# A nanobody on a cupin-domain protein: questions and answers

The target is a (S)-ureidoglycine aminohydrolase cupin domain-containing protein from Alphaproteobacteria. Cupin domains are compact barrels built from beta strands.

Target sequence: MATPSIVSFDSVSPEREESLPAAEKLISGTPHQLTENIYEGASGKFFTGFWSSDIGKWHVNYDGEEEFCHILEGEIILTSTEGEAQEFRAGDRFVVPAGFTGTWETVVPCKKLYVISLVG

The binder is a nanobody, a single antibody domain that reaches its target mainly through three loops, CDR1, CDR2 and CDR3.

Starting design: QVQLVESGGGLVQSGDSLRLSCTASGRTFGIIRMGWYRQAPGKRRELVADILGVDIPKYADSVKGRFTISRDNTKDTVYLQMNSLKPEDTAVYYCNAVTLHGTSEYWGKGTQVTVSS

Computed backbone of the complex, before any changes:
């Protein structure tokens, strides 16, 4: 059985998926999103790629997923349902743990590198 | 962008089995969770079962041991095997899919399951 090949991001031409948050989750703005999924593991539980967002704010619920984020451009605020807010900008790295519920606000158009693992 | 099409519903007798399927089409890369909800007359829509990735199922208490959810190796199709059906399982069953980042959620139009005594 041959060893699986290493996947370089530079060798992948991902489809670009444009989206908006669901209307019932949207709070403000028209945050057009662009997702470029570079790699999905065979188990269906590991994802990495790039995501960007225009200015806006919407509800998020990380039910069963945890996410490493590296902000490449822009500025965002994550606020928990308890009201605790944290701001992240270009160069910052953070983890959104599984079970987080709150809001994502893009205050300056942003781009991130993400790694998502499904936990359960 | 993602369209969900259910099949397999129908009228059956108490004690019978049915198998529902739901196939996602369109831009299906990045679907992290698929599952089934149901809404009976006079009740709120409730989770029946979902599967995170391809191998982490979750079930409502009312269906544990009778229903089995699975997702095929292509990750585009989810199945609900419903055994030992009861009249209280009568409902419209809706397929649901959730994509990466938790902001996009898709629903099928639903399929009727009717269990007569």
């Amino acid at each position: 059985m041959a060893t699986p090949s290493i996947v370089s991001f530079d060798s992948v031409s991902p489809e670009r998926e444009e989206s908006l948050p669901a209307a019932e989750k949207l709070i403000s703005g028209t945050p057009h999103q662009l997702t470029e999924n570079i790699y999905e593991g065979a188990s269906g539980k590991f994802f990495t790629g790039f995501w960007s967002s225009d200015i806006g704010k919407w509800h998020v619920n990380y039910d069963g997923e945890e996410e490493f984020c590296h902000i490449l451009e822009g500025e965002i605020i994550l606020t928990s349902t308890e009201g605790e807010a944290q701001e992240f900008r270009a160069g910052d790295r953070f983890v959104v743990p599984a079970g987080f519920t709150g809001t994502w606000e893009t205050v300056v158009p942003c781009k991130k590198l993400y790694v998502i693992s499904l936990v359960g | 962008q993602v369209q969900l099409v259910e099949s397999g519903g129908g009228l059956v007798q108490s004690g019978d089995s049915l198998r529902l399927s739901c196939t996602a089409s369109g831009r299906t890369f990045g679907i992290i969770r698929m599952g089934w909800y149901r809404q009976a007359p006079g009740k709120r829509r409730e989770l029946v079962a979902d599967i995170l990735g391809v191998d982490i199922p979750k079930y409502a208490d009312s269906v544990k041991g009778r229903f089995t959810i699975s997702r095929d190796n292509t990750k585009d199709t989810v199945y609900l095997q419903m055994n030992s059906l009861k009249p209280e399982d009568t409902a419209v069953y809706y397929c649901n899919a959730v994509t990466l980042h938790g902001t996009s959620e898709y629903w099928g139009k639903g399929t009727q399951v009717t269990v007569s005594s």

Residues are numbered sequentially along each chain. Structures and binding verdicts alike are computed, with no laboratory measurement behind them.

How does the starting design sit? Its loops lie across target strands and the turns beside them. In CDR1, Arg27 pairs with target Glu15, Arg33 pairs with target Asp63, and Ile32 rests against target Phe47, Glu65 and Leu118. In CDR2, Leu52 covers target Gly64 and Leu118, Asp55 pairs with target Lys45, and Ile56 lies over target Lys45 and Gly120. Framework residue Lys75 forms a salt bridge with target Glu40. In CDR3, Leu100 sits among target Phe47, Tyr114 and Ile116, His101 lies against target Trp51 and Tyr114, and Thr103 meets target Ala22, Gln33 and Trp58.

Each round below compares a swap, or several together, with the baseline, meaning the best design so far.

## 1. Leu100 to isoleucine

What does L100I do in CDR3, where one greasy side chain replaces another of the same size?

Result: The swap is predicted to be tolerated, with no real change in binding, and the baseline stays. Leu100 touches target Phe47, Tyr114 and Ile116, and Ile100 touches the same three. The neighbouring binder residue His101 also picks up target Lys112 and Ile116. The likely reason for the even outcome is that size and greasiness are both preserved.

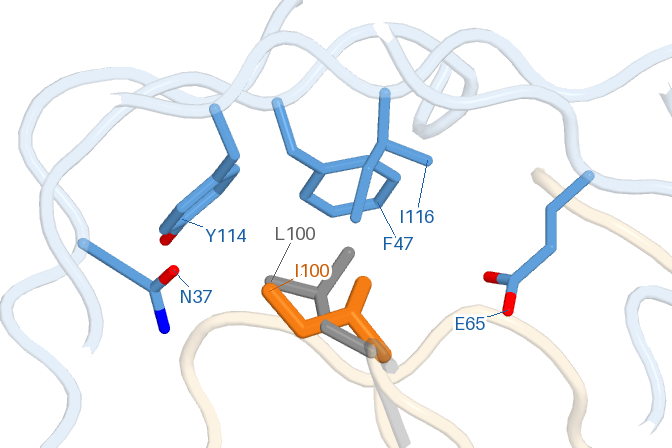
Close-up of L100I, with the old side chain gray, the new one orange and the target's Asn37, Phe47, Glu65, Tyr114 and Ile116 blue. These views use one predicted model apiece and draw its polar contacts as dashes; some don't hold up in repeat predictions, and the text doesn't count them.

## 2. Arg27, Gly53 and Asp55 together

Can R27K in CDR1 be combined with G53Q and D55E in CDR2, keeping the charge at two positions and adding a polar side chain at the third?

Result: Predicted binding is weaker, so the baseline is kept. Before the swaps, Arg27 pairs with target Glu15 and also bonds to the backbone of target Arg16, Asp55 pairs with target Lys45, and Gly53 only grazes target Gly44 and Leu118. None of the three new side chains is placed reliably in the model. The contacts therefore cannot say which swap is responsible.

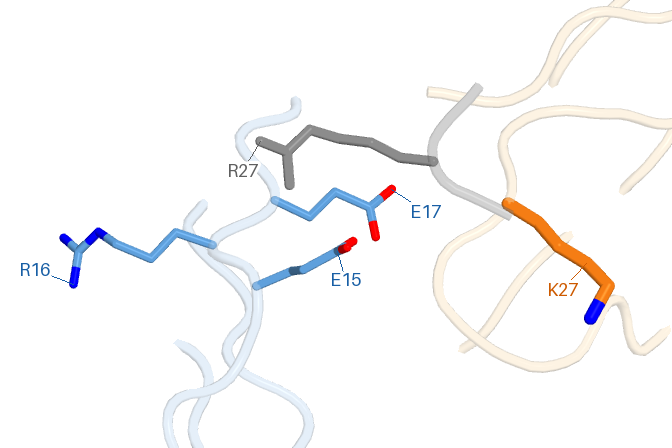
Close-up of R27K with the target's Glu15, Arg16 and Glu17.

## 3. Thr103 to valine

Does CDR3 position 103 need a polar side chain, or will T103V serve?

Result: Predicted affinity is essentially unchanged, and the baseline stands. Thr103 hydrogen-bonds to target Gln33 and packs against target Trp58, while its backbone pairs with that of target Ala22. Val103 keeps the backbone pairing, gives up the bond to Gln33 and leans on target Pro21 instead. New greasy contact may offset the lost polar one.

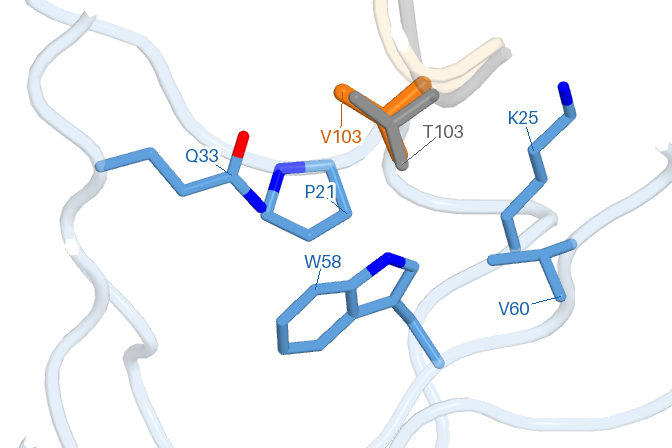
Close-up of T103V with the target's Pro21, Lys25, Gln33, Trp58 and Val60.

## 4. Gly53, Asp55 and Gly102 together

What follows from G53I and D55N in CDR2 made along with G102L in CDR3?

Result: The trio is predicted to be severely damaging, and the baseline is retained. In the baseline, Gly53 has only slight contact with the target, Asp55 holds its salt bridge to target Lys45, and the backbone of Gly102 hydrogen-bonds to target Lys25. The replacements have no dependable placement. Asparagine does lack the charge to pair with lysine, but the large loss cannot be pinned on any one swap.

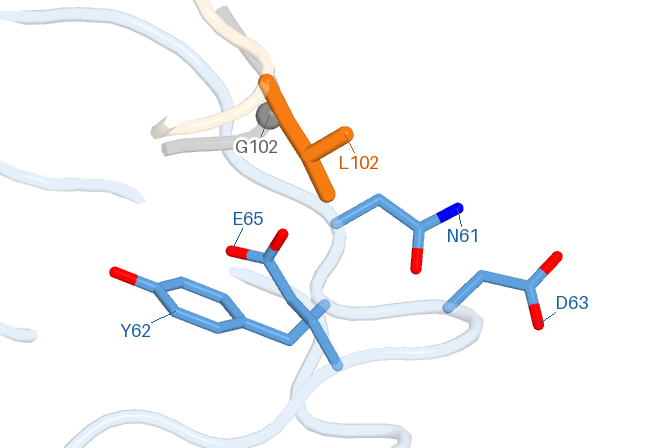
Close-up of G102L with the target's Asn61, Tyr62, Asp63 and Glu65.

## 5. Arg27 to threonine

How much depends on the long, charged side chain at CDR1 position 27, if R27T removes it?

Result: The swap is predicted to be tolerated, leaving binding level with the baseline, which does not change. Arg27 has a salt bridge with target Glu15, a bond to the backbone of target Arg16 and packing against target Glu17. Thr27 keeps only the packing. An exposed charge pair may add little net binding here, since charged groups give up favourable contact with water to meet.

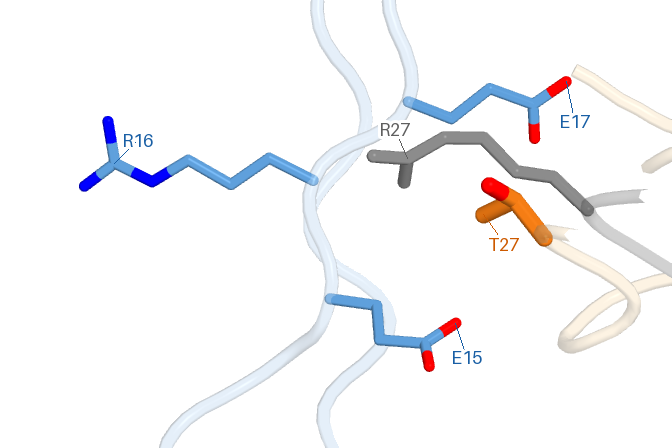
Close-up of R27T with the target's Glu15, Arg16 and Glu17.

## 6. Asp55 to serine

What if D55S takes the negative charge out of CDR2?

Result: Predicted binding holds steady, and the baseline remains in place. Asp55 pairs with target Lys45, whereas the shorter, uncharged Ser55 merely grazes that lysine. The model also loses the salt bridge between binder Arg27 and target Glu15. As computed, this lone charge pair seems to be worth little by itself.

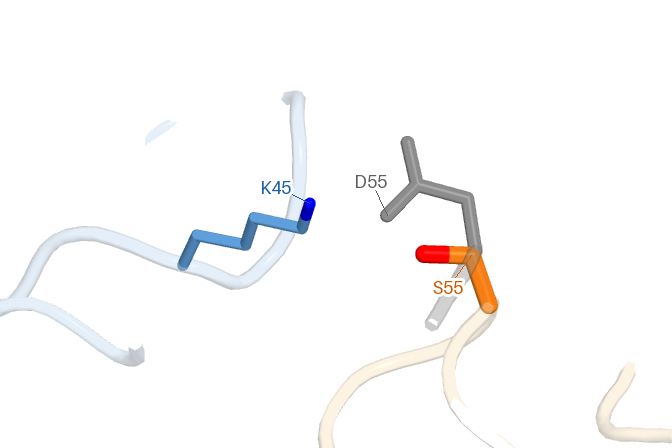
Close-up of D55S with the target's Lys45.

## 7. Arg33, Leu100 and Ser104 together

Does the interface accept R33G in CDR1 with L100Y and S104N in CDR3?

Result: The combination is predicted to weaken binding, and the baseline carries on. Arg33 starts out paired with target Asp63, Leu100 packs among target Phe47, Tyr114 and Ile116, and Ser104 lightly meets target Ser19 and Leu20. The new residues are not confidently positioned. Glycine cannot replace arginine's charge, which may contribute, but the three effects are not separable.

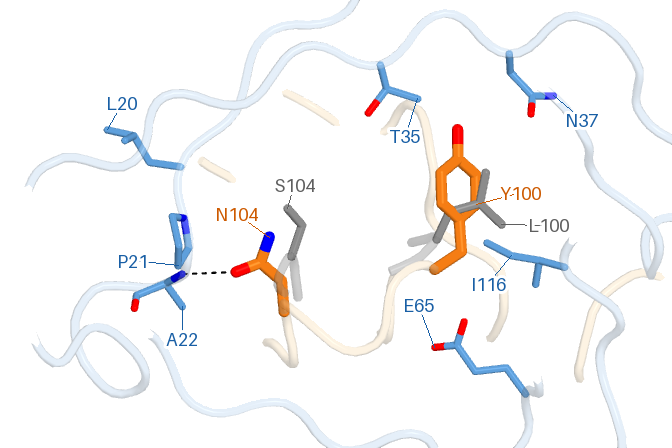
Close-up of L100Y and S104N with the target's Leu20, Pro21, Ala22, Thr35, Asn37, Glu65 and Ile116.

## 8. Leu100 to glycine

What happens when L100G strips the side chain from CDR3 position 100?

Result: Predicted affinity neither rises nor falls appreciably, so the baseline stays. Leu100 loses its packing on target Phe47 and Tyr114, and Gly100 makes only faint contact with target Glu65 and Ile116. Next door, His101 gains backbone hydrogen bonds to target Tyr62 and Glu65 and packs on Ile116, while Thr103 loses its bond to target Gln33. The new contacts from His101 may make up for the missing greasy side chain.

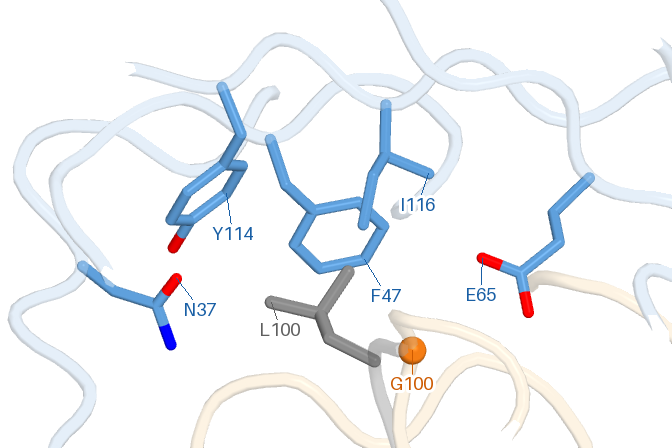
Close-up of L100G with the target's Asn37, Phe47, Glu65, Tyr114 and Ile116.

## 9. Arg33 to leucine

Can a greasy side chain stand in for the charged one at CDR1 position 33, as R33L proposes?

Result: The swap is predicted to be damaging, and the baseline is unchanged. Arg33 forms a salt bridge with target Asp63 and bonds to its backbone. Leu33 finds no lasting contact with the target, though binder Val54 gains a touch on target Ser43. The likely cause is that leucine cannot answer the negative charge of Asp63.

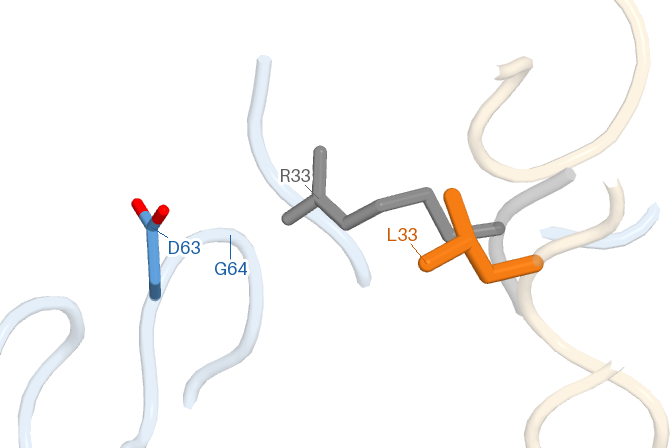
Close-up of R33L with the target's Asp63 and Gly64.

## 10. Val54 to proline

What does V54P, which puts a more rigid residue into CDR2, do?

Result: The swap is predicted to strengthen binding, and the design carrying Pro54 becomes the new baseline. Val54 only skims target Ser43, while Pro54 packs against target Lys45. Against that, binder Lys75 gives up its salt bridge with target Glu40 and its bond to the backbone of target Gly41. The added packing may help, but the contacts alone do not fully account for the gain.

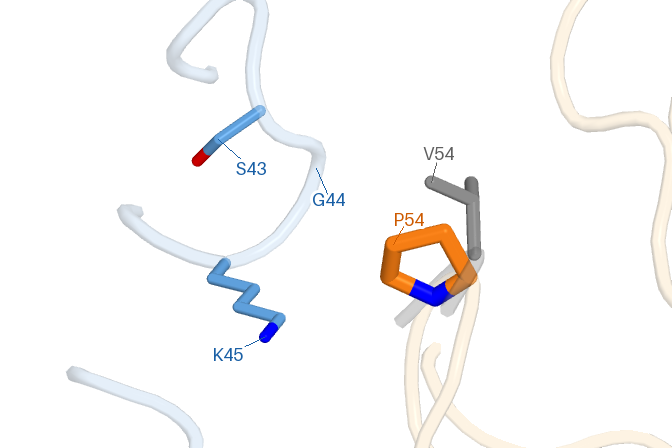
Close-up of V54P with the target's Ser43, Gly44 and Lys45.

## 11. Gly102 to arginine

Is there use for a long, positive side chain at CDR3 position 102, introduced by G102R?

Result: It is predicted to be tolerated, no better and no worse, and the Pro54 baseline is kept. The backbone of Gly102 hydrogen-bonds to target Lys25. With Arg102 that bond is gone, and the new side chain has no stable partner on the target. A charged side chain can remain in water at little cost, which may be why the change is neutral.

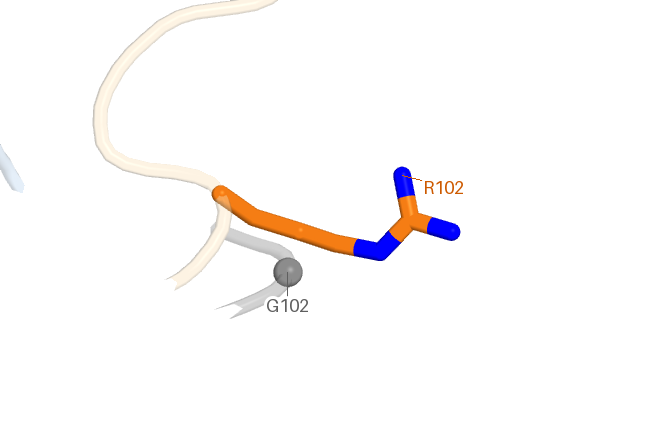
Close-up of G102R, with no target residue close enough to be drawn.

## 12. Arg27, Asp55 and Thr103 together

How do R27K in CDR1, D55Y in CDR2 and T103M in CDR3 fare as a set?

Result: Predicted binding is weaker than the baseline's, so none of the three is carried forward. Lys27 has only slight contact where Arg27 bonded to the backbone of target Arg16. Tyr55 trades the salt bridge with target Lys45 for packing there and a bond to the backbone of target Ser43. Met103 packs on target Gln33, Trp51 and Trp58 but loses the hydrogen bond to Gln33. Binder Pro54 also loses its packing on Lys45. Gains and losses are mixed, and the blame cannot be divided.

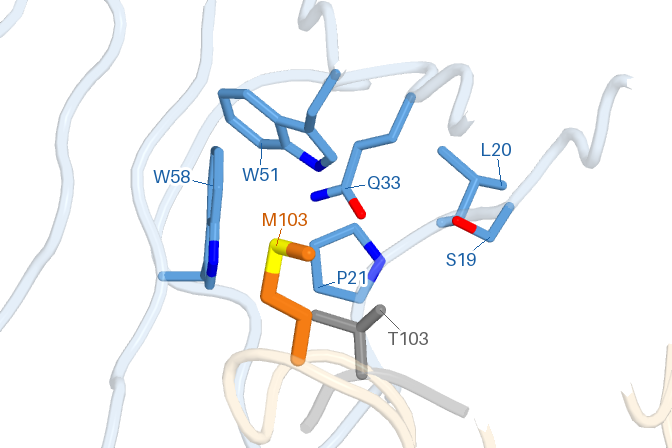
Close-up of T103M with the target's Ser19, Leu20, Pro21, Gln33, Trp51 and Trp58.

## 13. Gly53 to leucine

Could G53L, a greasy side chain in CDR2, make more of its position near the target?

Result: Predicted affinity falls sharply, and the baseline stays as it was. Leu53 touches target Gly44 and Leu118 as lightly as Gly53 did, so its extra bulk earns nothing there. Elsewhere, binder Ile32 loses target Phe47 and Phe29 loses target Glu40, despite new hydrogen bonds from Gly102 and Ser104. Bulk may be poorly accommodated at this spot, though the contacts do not explain so large a drop.

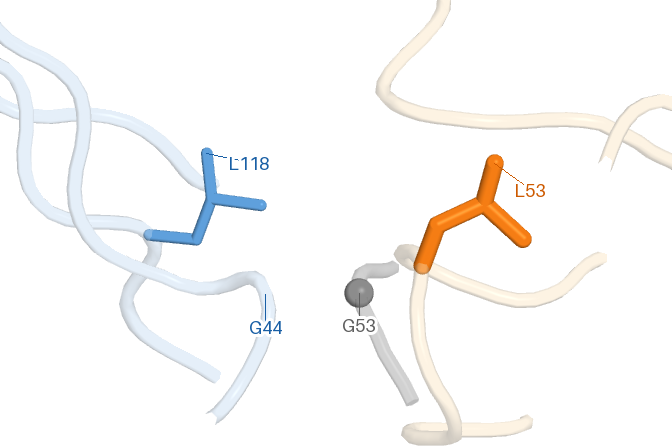
Close-up of G53L with the target's Gly44 and Leu118.

## 14. Gly30 to arginine

What does G30R bring to CDR1, where glycine has no side chain to offer?

Result: The swap is predicted to be advantageous, and Arg30 joins Pro54 in the new baseline. Gly30 hardly meets target Asn37 and Glu40. Arg30 forms a salt bridge with Glu40 and packs on target Phe47. Binder Ile56 and Leu100 gain contacts too, while Arg27 loses its bond to the backbone of target Arg16. Opposite charges meeting at Glu40 are a plausible source of the gain.

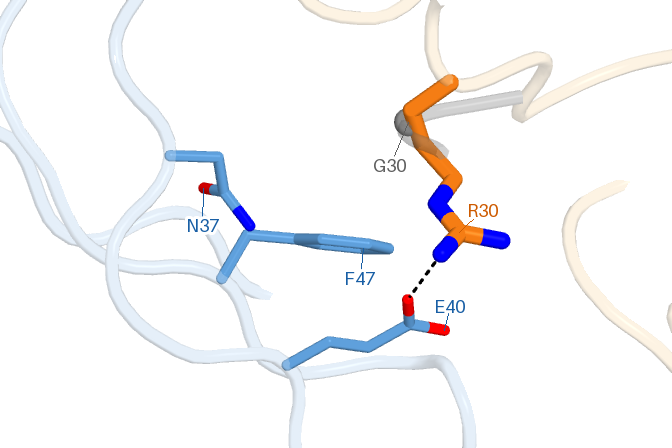
Close-up of G30R with the target's Asn37, Glu40 and Phe47.

## 15. Ile32, Gly102 and Thr103 together

What comes of I32V in CDR1 joined to G102R and T103V in CDR3?

Result: The set is predicted to weaken binding, and the baseline with Arg30 and Pro54 is retained. Val32 keeps target Phe47 but loses Glu65 and Leu118, as might follow from its smaller size. Arg102 now pairs with target Glu65 and bonds to the backbone of target Asn61. Val103 keeps its backbone pairing with target Ala22 but not the side-chain bond to Gln33. G102R and T103V are each neutral alone in earlier baselines, yet that does not prove I32V at fault, and the new salt bridge makes the result harder to explain.

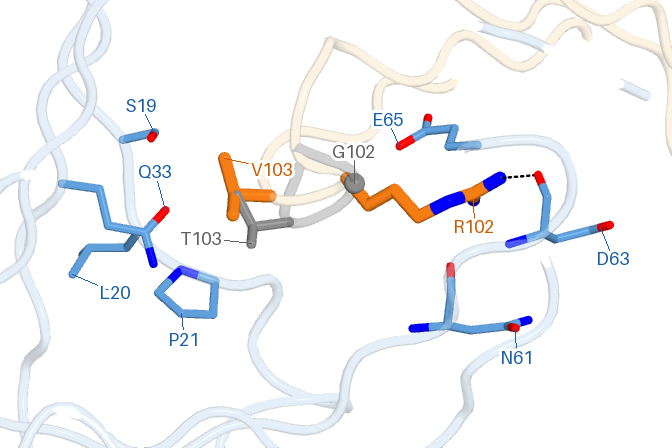
Close-up of T103V and G102R with the target's Ser19, Leu20, Pro21, Gln33, Asn61, Asp63 and Glu65.

## 16. Arg30, Ile32 and His101 together

How does the interface respond to R30L and I32V in CDR1 with H101G in CDR3?

Result: Predicted binding is stronger, and all three swaps enter the baseline. Leu30 gives up the salt bridge with target Glu40 and packs on target Glu17 and Asn37. Val32 stays against target Phe47 and Leu118. Gly101 loses His101's packing on target Thr35, Trp51 and Tyr114, but its backbone hydrogen-bonds to target Glu65. Binder Arg27 regains its salt bridge with target Glu15 and its bond to the backbone of Arg16, which may help. The credit belongs to the set, since no swap is tested apart from the others.

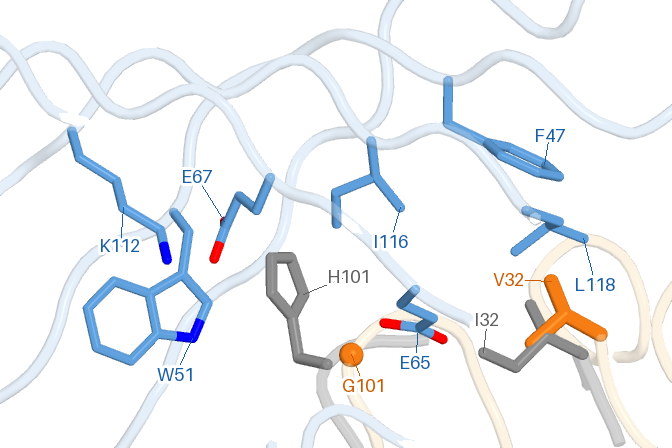
Close-up of H101G and I32V with the target's Phe47, Trp51, Glu65, Glu67, Lys112, Ile116 and Leu118.

## The design that comes out best

The best design overall is this last baseline, which differs from the start by G30L, I32V, V54P and H101G. It is predicted to bind far more tightly than the starting design.

Final design: QVQLVESGGGLVQSGDSLRLSCTASGRTFLIVRMGWYRQAPGKRRELVADILGPDIPKYADSVKGRFTISRDNTKDTVYLQMNSLKPEDTAVYYCNAVTLGGTSEYWGKGTQVTVSS

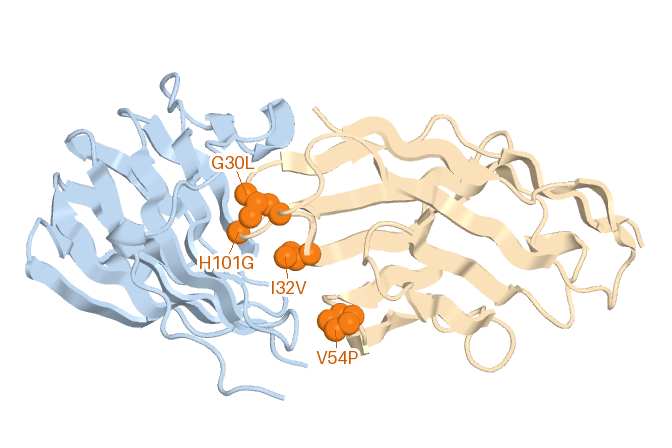
The whole final complex, with the target pale blue, the binder pale orange and the side chains that differ from the start as orange spheres.

## What this target wants from a binder

The predictions favor a positive side chain facing target Asp63. Arg33 fills that role, and leucine there is damaging on its own. Lys58 also pairs with Asp63 in the final model, though it is never varied. Arg27 suits the acidic pair Glu15 and Glu17, but threonine is tolerated, so it looks helpful rather than essential. Asp55 matches target Lys45, and serine is tolerated there too.

Greasy side chains suit the surface around target Phe47, Ile116 and Leu118. Leu100 and Val32 serve it in the final design, with Leu52 against Leu118. Position 100 is forgiving, accepting isoleucine and even glycine. Valine at 32 appears in both a losing and a winning set, so its own value stays open. Position 30 gains from arginine over glycine, and leucine there belongs to the winning set.

In CDR2, proline at 54 is favored, while 53 is best left as glycine: leucine alone is strongly unfavorable, and glutamine and isoleucine occur only in losing sets. In CDR3, glycine at 101 is supported only as part of a set. Position 102 tolerates arginine and 103 tolerates valine when each is changed alone, but neither improves the prediction.

The main things to avoid are losing the positive charge at 33 and adding bulk at 53. One feature remains untested: binder Glu105 lies close to target Glu24, and these like charges may repel.